# Side-chain replacements in a minibinder against a molybdopterin converting factor subunit

Target, the molybdopterin converting factor small subunit from Barrientosiimonas: MSTPVDVTVRYWAGARAAAGLEQETVRASDTRELRSTLATAHPALEPVLEVASLLLDGRAVRGDEPLSEGVTVEVLPPFAGG

Starting binder, 68 residues: NPKKKKKKIKLIKELIEFIDAFAQLFKEVKEQFENGEISDEELEERLESLVEVLKKHLKQFLKAFKAA

This is the structural model for those sequences.
């Protein structure tokens, strides 16, 4: 059973434009829930969030991971290619 | 061909946006290390992660650019 925590989410490149803000605080338990929560909050980001690269306190994420209280998450969108 | 040129220019603009983002992220890691906020081991880990993701984006760019 995962416990939700507060994390700081920072958006970069096209993700920043799609979200309409540079950063926010979000509650989530793990990276899968985080992607879902952000997609609901920012529908324009939905197609991006499925494949975006996430960094947790600067570390690359390869799969689903639990989130630690107060971690900073960087959202790096995929290269759109047009 | 003007349409192909526009697509290539759009791809290069997108690449520049990613390069700007990575430059800021690398700068922040450098500052964290200078300020004593992270150890040598943490510095290496964070730099390796940034390089890994940057390589992924560069490969995506090349694939898209060749297809344009």
């Amino acid at each position: 059973m995962s416990t939700p925590v507060d994390v700081t989410v920072r958006y970069w490149a096209g993700a920043r434009a799609a979200a309409g803000l540079e950063q926010e605080t979000v509650r989530a338990s793990d990276t899968r829930e985080l992607r879902s929560t952000l997609a609901t909050a920012h529908p324009a980001l939905e197609p991006v969030l499925e494949v975006a690269s996430l960094l947790l306190d600067g570390r690359a994420v390869r799969g689903d991971e639990p989130l630690s209280e107060g971690v900073t998450v960087e959202v790096l969108p995929p290269f759109a290619g047009g | 061909n003007p349409k192909k040129k526009k697509k290539k220019i759009k791809l290069i603009k997108e690449l520049i946006e990613f390069i700007d983002a990575f430059a800021q992220l690398f700068k922040e890691v450098k500052e964290q290390f200078e300020n004593g906020e992270i150890s040598d081991e943490e510095l290496e880990e964070r730099l390796e992660s940034l390089v890994e993701v940057l390589k992924k984006h560069l490969k995506q760019f090349l694939k898209a650019f060749k297809a344009a």

The binder's two helices lie across the target's strand residues Trp12, Glu74 and Leu76 and its C-terminal tail, Pro77 to Gly82. Helix 2 also meets the target loop from Asp57 to Arg62. All structures and outcomes here are model predictions, untested by experiment. Each variant is compared with the template, the best design so far, and every replacement is in the binder.

## p.Leu25Lys and p.Val53Glu

By the model's reckoning, this variant is a far weaker binder than the template. No reliable complex emerges. In the template, Leu25 of helix 1 rests on target Trp12, Glu74 and Leu76, while Val53 of helix 2 grazes target Leu55 and Leu76. Burying charges on this largely nonpolar surface is probably costly.

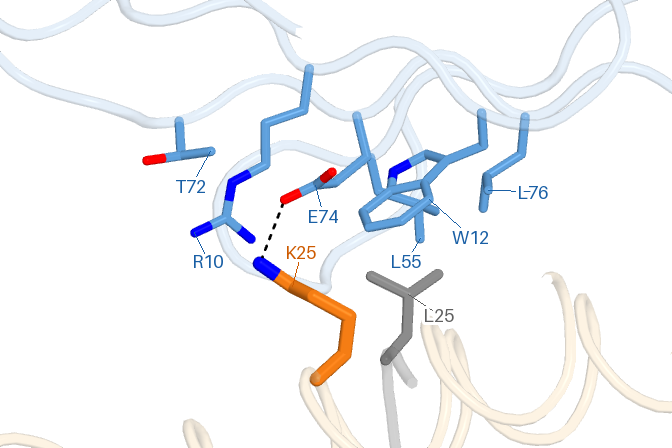
Close-up of p.Leu25Lys near target Trp12, Glu74 and Leu76, with the old side chain gray, the new one orange and target residues blue. Each close-up shows one of several predicted models, with close polar atoms joined by dashes; the description keeps to bonds found in a majority of the models.

## p.Glu17Phe and p.Gln24Trp

If we introduce these helix 1 replacements, we see much looser predicted binding. Glu17 originally skims target Ala13 and Gly14, and Gln24 lies against target Trp12. The model cannot place the variant with confidence, perhaps because one or both aromatic rings lack room.

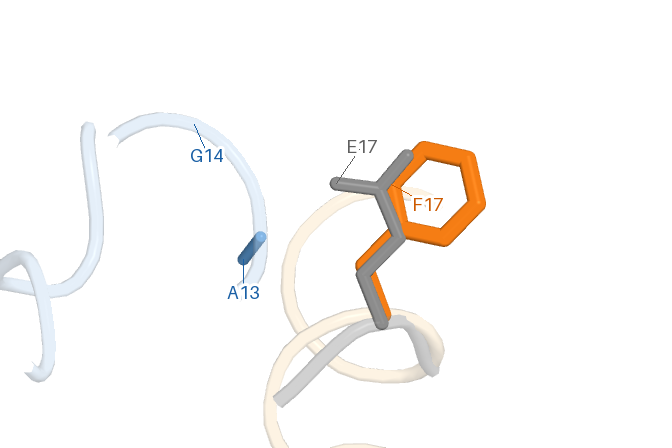
Close-up of p.Glu17Phe with target Ala13 and Gly14.

## p.Glu14Gln, p.Arg46Lys and p.Ala64Ser

With these replacements, the binder ends up binding worse in the model. Glu14 hydrogen-bonds to the backbone of target Ala80 and Gly81, whereas Gln14 only touches Phe79. Lys46 keeps the bond to target Asp57 but loses the packing, and position 64 stays marginal. Binder Lys10 and Leu11 also release the tail, suggesting that a carboxylate at 14 helps hold it.

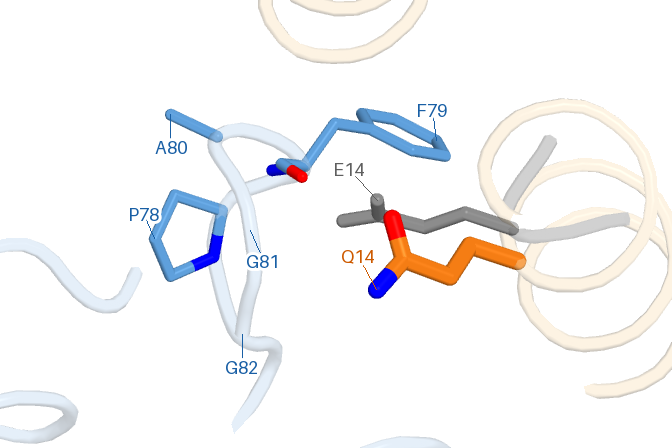
Close-up of p.Glu14Gln with target Phe79, Ala80 and Gly81.

## p.Phe18Thr and p.Ser49Trp

This variant's affinity is estimated to be far below the template's, and its position on the target is uncertain. Phe18 covers target Ala13 and Pro77 to Phe79, a span threonine is unlikely to fill. Ser49 hydrogen-bonds to the backbone of target Ala60, where tryptophan may crowd the loop.

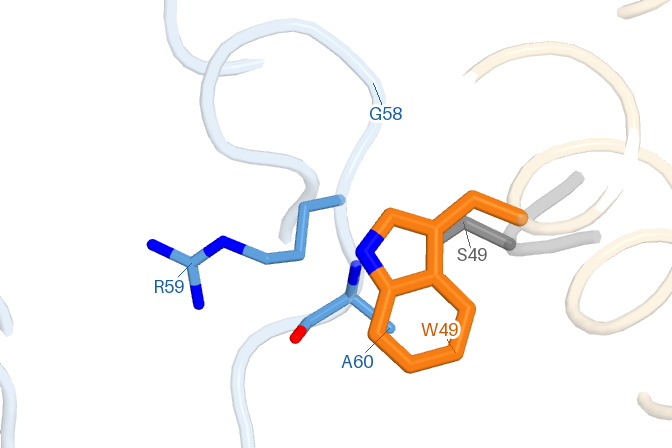
Close-up of p.Ser49Trp with target Gly58, Arg59 and Ala60.

## p.Leu15Met and p.Phe18His

As long as both replacements are included, the binder is expected to outbind the template. Met15 takes over leucine's contact with target Phe79. His18 retains Ala13, Pro77 and Phe79 but gives up Pro78, which binder His57 now touches, and binder Val53 reaches target Ser53. A smaller ring or a more flexible neighbor may let the helices settle closer. Both replacements enter the template.

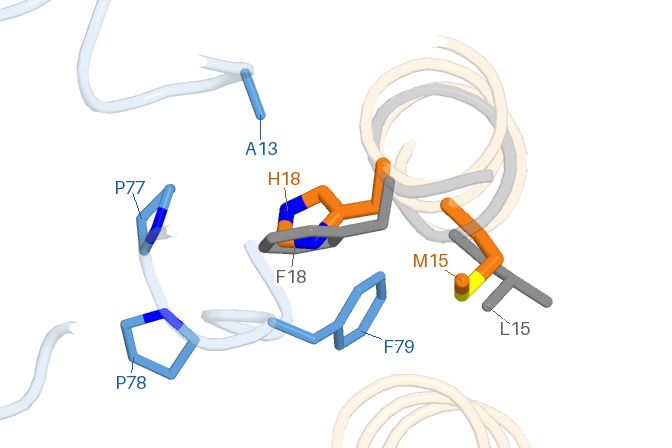
Close-up of p.Phe18His and p.Leu15Met with target Ala13, Pro77, Pro78 and Phe79.

## p.Ala21Asp, p.Ser39Thr and p.Lys63Arg

The model rates this variant a stronger binder than the template. Like alanine, Asp21 sits against target Trp12, but it adds a hydrogen bond to the Ala13 backbone and a salt bridge to Arg16. Binder Glu17 also pairs with Arg16, although His18 leaves target Pro77 and Phe22 leaves target Leu76. Positions 39 and 63 make no lasting target contact, so Asp21 is the likeliest contributor, though it is not tested alone. All three are carried forward.

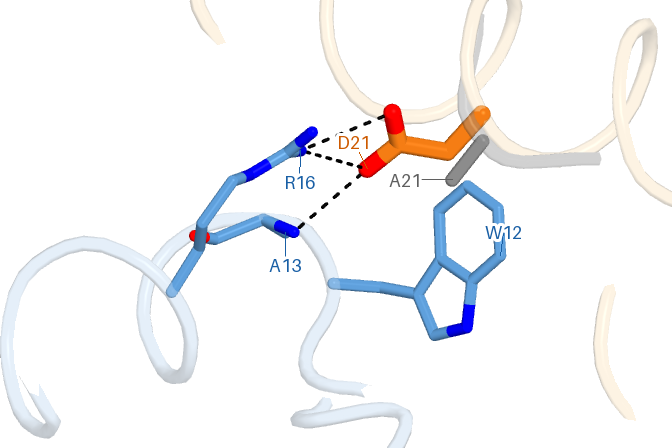
Close-up of p.Ala21Asp with target Trp12, Ala13 and Arg16.

## p.His18Gln, p.Asp21Ala and p.Arg46Lys

Introducing these replacements gives much looser predicted binding. Ala21 forfeits the bonds to target Ala13 and Arg16. Gln18 trades packing on Ala13 for a hydrogen bond to the Pro77 backbone, and Lys46 still bonds to target Asp57 but packs only on Gly58. Binder Glu14 also loses target Ala80. The result is consistent with a need for the polar anchor at 21.

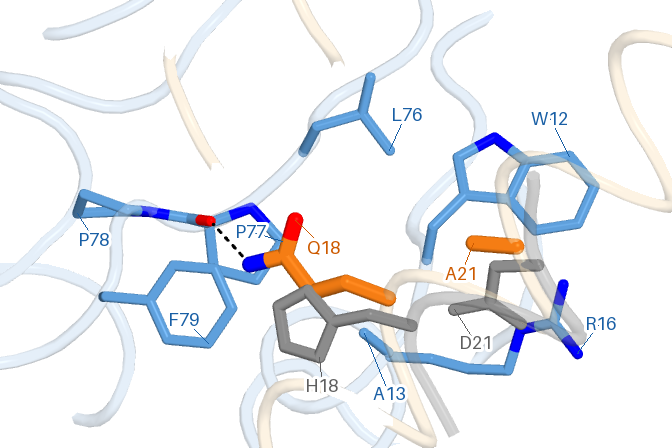
Close-up of p.His18Gln and p.Asp21Ala with target Trp12, Ala13, Arg16, Pro77 and Phe79.

## p.Val29Ser, p.Arg46Lys and p.His57Phe

As for this combination, the modelled binder ends up binding worse. Phe57 exchanges histidine's backbone bond to target Pro77 and contact with Pro78 for packing on Phe79. Binder Met15 and His18 lose Phe79, possibly displaced by the new ring, and Glu17 loses target Arg16. Lys46 again packs less than arginine, while position 29 stays clear of the target.

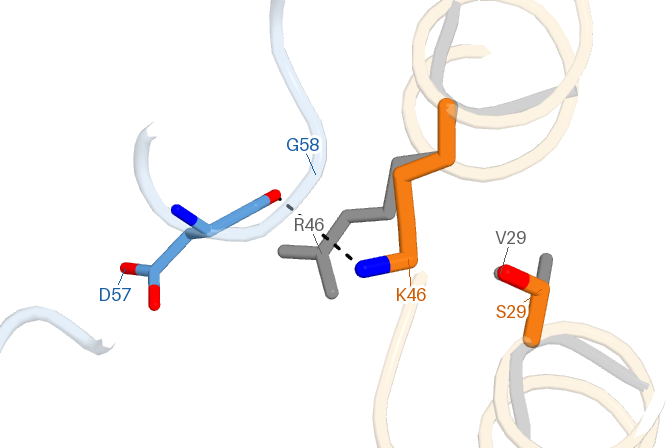
Close-up of p.Arg46Lys and p.Val29Ser with target Asp57 and Gly58.

## p.His18Met, p.Glu28Met and p.Val53His

The estimated affinity is far lower than the template's, with no dependable binding geometry. The replacements remove the His18 ring from target Ala13 and Phe79, take away the acid that pairs with target Arg10, and put a bulkier, polar group where valine meets target Ser53. Any of these could be responsible.

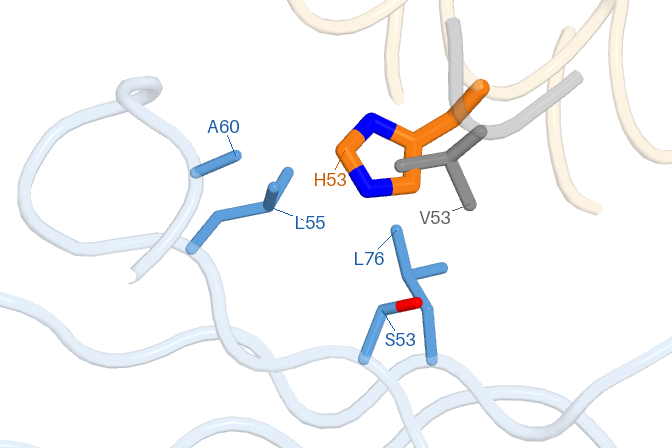
Close-up of p.Val53His with target Ser53, Leu55, Ala60 and Leu76.

## p.Met15Gly and p.Glu17Thr

With this pair included, the binder is predicted to underperform the template. Gly15 scarcely reaches target Phe79, and Thr17 loses the salt bridge to target Arg16. Binder Leu11 and Glu14 also shed contacts with the tail. Glycine plausibly leaves a gap beside Phe79 and destabilizes helix 1.

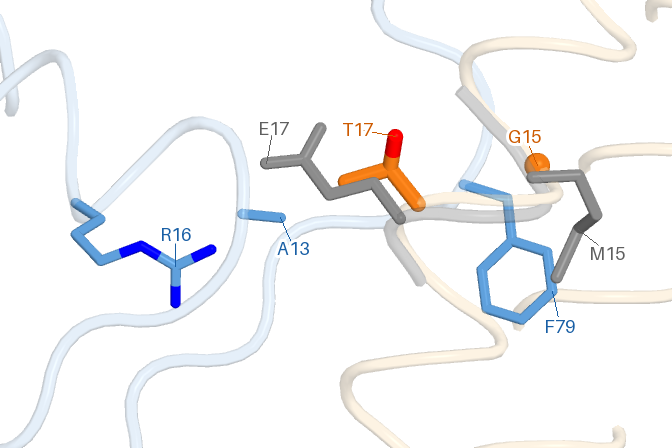
Close-up of p.Glu17Thr and p.Met15Gly with target Ala13, Arg16 and Phe79.

## p.His57Val

By the model's reckoning, this variant binds more strongly than the template. Valine gives up histidine's hydrogen bond to target Pro77 and contact with Pro78, and lies against Phe79 instead. Binder Ala64 also gains Phe79, while Gln60 stops packing on it. A compact nonpolar group apparently offers more here than the hydrogen bond does. Val57 joins the template.

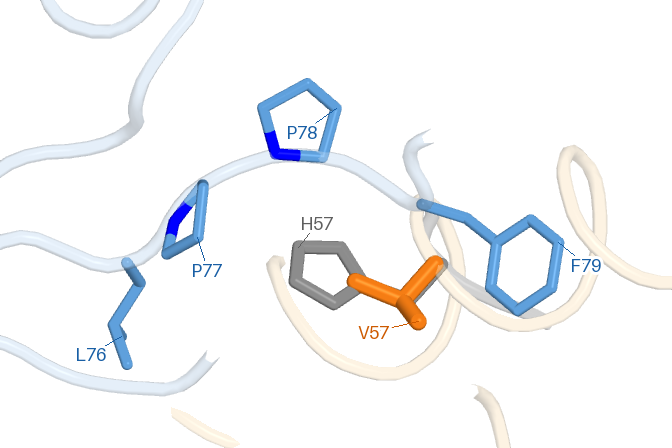
Close-up of p.His57Val with target Leu76, Pro77, Pro78 and Phe79.

## p.Gln24Met and p.Gln60Glu

If we introduce this pair, predicted binding holds steady. Met24 lies on target Trp12 as glutamine does, and Glu60 preserves both the contact with target Pro78 and the hydrogen bond to the Phe79 backbone. Side chains of similar length seem to serve equally well. The template is unchanged.

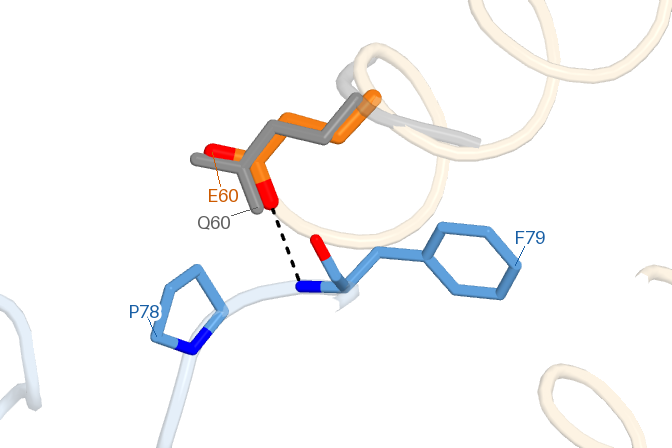
Close-up of p.Gln60Glu with target Pro78 and Phe79.

## p.Leu11Ile, p.Glu17Phe and p.Leu25Phe

With these replacements, the binder ends up binding far worse in the model. Ile11 keeps target Phe79 but loses Gly81, and Phe17 touches target Ala13 but cannot form the Arg16 salt bridge. Phe25 leaves target Leu76 for Leu55 and Gly58, while binder Gln24 comes off Trp12. The larger ring may disturb how helix 1 sits on the strands.

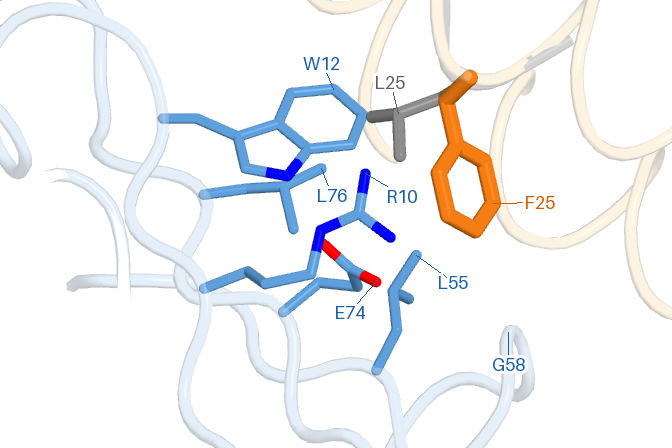
Close-up of p.Leu25Phe with target Trp12, Leu55, Gly58, Glu74 and Leu76.

## p.Val53Ala and p.Val57Tyr

This variant's affinity is estimated to be much lower than the template's. Ala53 loses target Ser53 and only brushes Leu76. Tyr57 adds target Pro78 to its Phe79 contact, but binder Met15 loses Phe79 and Glu17 loses target Ala13 and Arg16. As with Phe57, a large ring may push helix 1 aside, while alanine probably leaves a cavity.

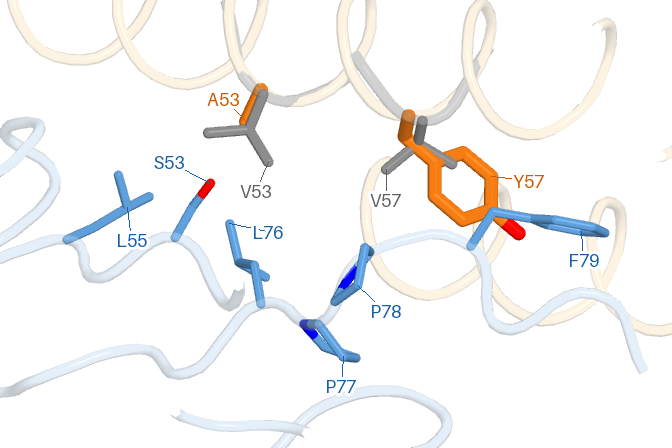
Close-up of p.Val57Tyr and p.Val53Ala with target Ser53, Leu76, Pro78 and Phe79.

## p.Glu45Met

With this replacement included, the binder is expected to track the template closely. Glutamate and methionine both lie against target Arg59, and the glutamate forms no salt bridge there, so its charge appears dispensable. The template keeps Glu45.

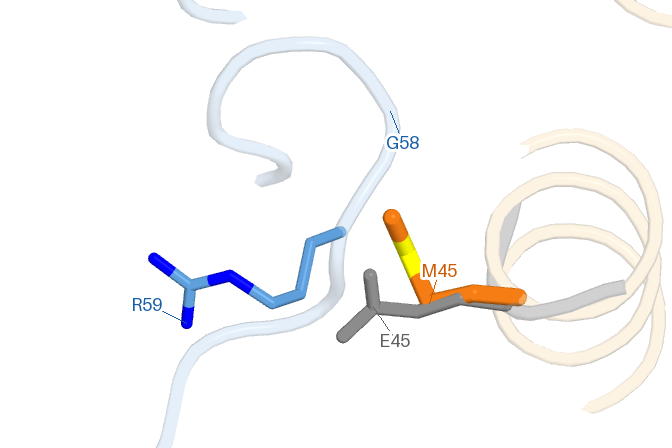
Close-up of p.Glu45Met with target Gly58 and Arg59.

## p.Glu52Val and p.Val57Ile

The model judges this variant as good a binder as the template, which is retained. Val52 gives up the salt bridge to target Arg62, while Ile57 touches target Pro78 as well as Phe79. Binder Leu25, Ser49 and Gln60 each lose some packing. Either the salt bridge matters little or isoleucine offsets its loss.

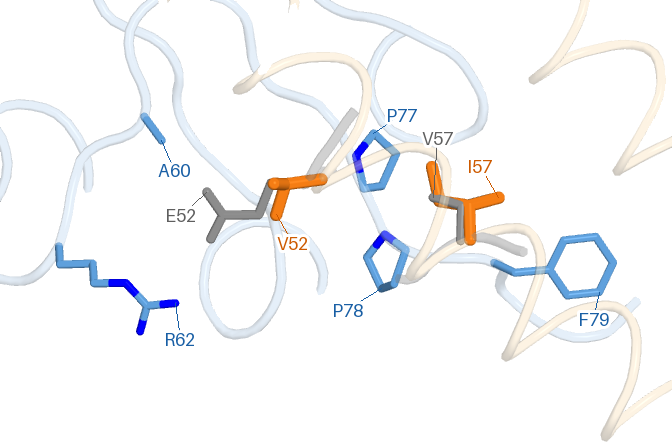
Close-up of p.Val57Ile and p.Glu52Val with target Arg62, Pro78 and Phe79.

## p.Glu17Thr and p.Val53Leu

Introducing this pair leaves predicted binding about level, and the template stands. Thr17 loses the salt bridge to target Arg16 and barely reaches Ala13. Leu53 keeps target Ser53 and Leu76 and adds Leu55, although binder Ser49 loses packing on the target loop. Glu17 thus seems replaceable, at least alongside Leu53, which points toward Gly15 in the earlier Thr17 variant.

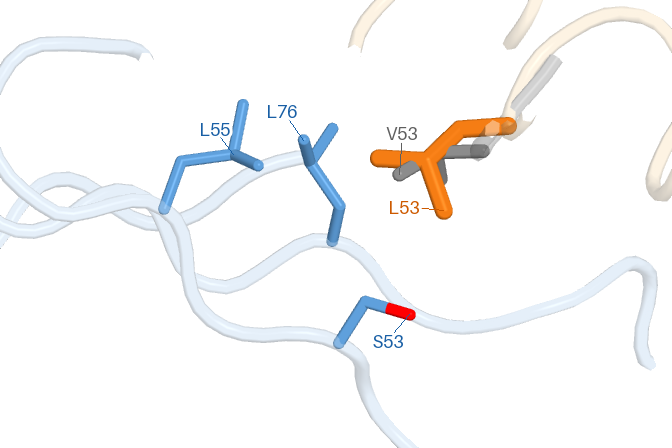
Close-up of p.Val53Leu with target Ser53, Leu55 and Leu76.

## p.Leu11Phe and p.Asp21Glu

As for these replacements, the modelled binder ends up binding worse. Phe11 keeps target Phe79 and Gly81, and Glu21 keeps aspartate's bonds to target Ala13 and Arg16. Nearby, however, binder Glu17 loses Arg16, His18 loses Ala13 and Val57 loses Phe79. The direct contacts do not explain the decline, but the added bulk may shift these neighbors.

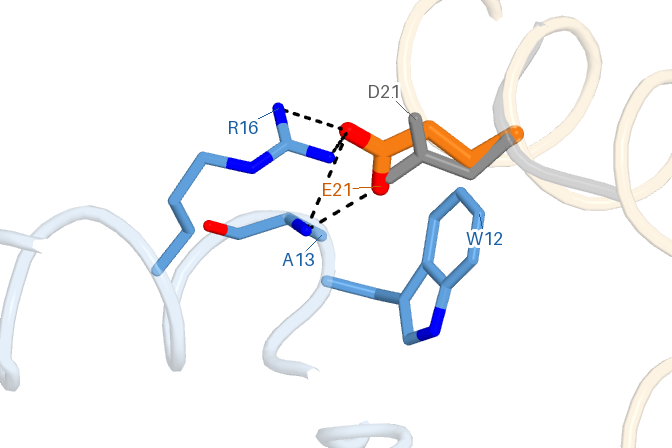
Close-up of p.Asp21Glu with target Trp12, Ala13 and Arg16.

## p.Leu25Ile, p.Lys56Arg and p.Ala64Gln

The estimated affinity is lower than the template's. Ile25 keeps target Trp12 but loses Glu74 and Leu76, perhaps because it branches closer to the backbone. Arg56 forms a hydrogen bond to target Ser53, which lysine only grazes, and Gln64 adds target Gly81 to its Phe79 contact. These gains may not make up for the lost strand packing.

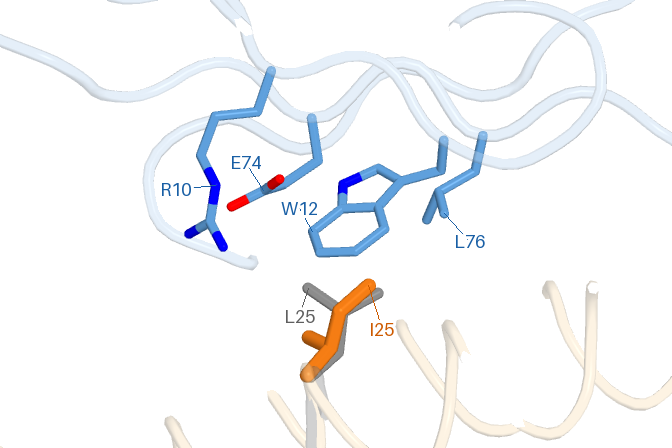
Close-up of p.Leu25Ile with target Trp12, Glu74 and Leu76.

## What the target wants from a binder

The best design carries p.Leu15Met, p.Phe18His, p.Ala21Asp, p.Ser39Thr, p.His57Val and p.Lys63Arg. It is predicted to bind far better than the starting design, with a confidently modelled interface.

Final binder: NPKKKKKKIKLIKEMIEHIDDFAQLFKEVKEQFENGEITDEELEERLESLVEVLKKVLKQFLRAFKAA

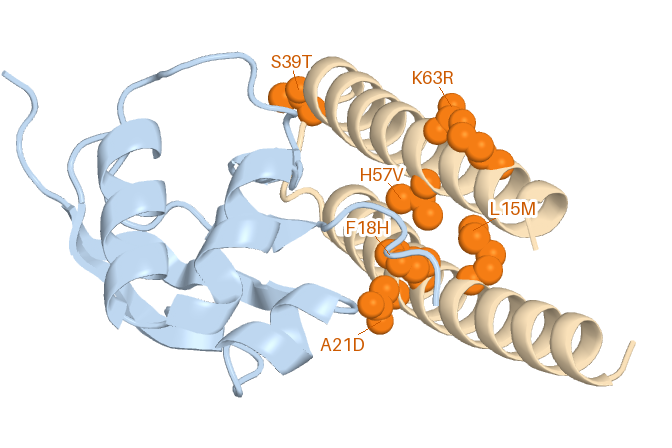
The final complex, with the target pale blue, the binder pale orange and side chains that differ from the start as orange spheres.

The predictions favor enclosing target Phe79 with binder Leu11, Met15, His18, Val57, Phe61 and Ala64, while Glu14 and Gln60 hydrogen-bond to the tail's backbone. Position 57, the only one improved in isolation, suits a branched aliphatic residue. On the target's strands, the favored residues are leucine at binder position 25 and valine or leucine at 53. Around target Arg16, the predictions favor a short acid at binder position 21, supported by Glu17. Binder Arg46 and Ser49 hold the backbone of the target loop, and Glu28 pairs with target Arg10. Binder positions 24, 45, 52 and 60 tolerate some change.

The predictions disfavor charges at binder positions 25 and 53, large aromatic rings at 17, 25, 49 and 57, glycine at 15, loss of the acid at 14, loss of the ring at 18, and lysine at 46. These cautions are inferences, since each comes from variants with several replacements.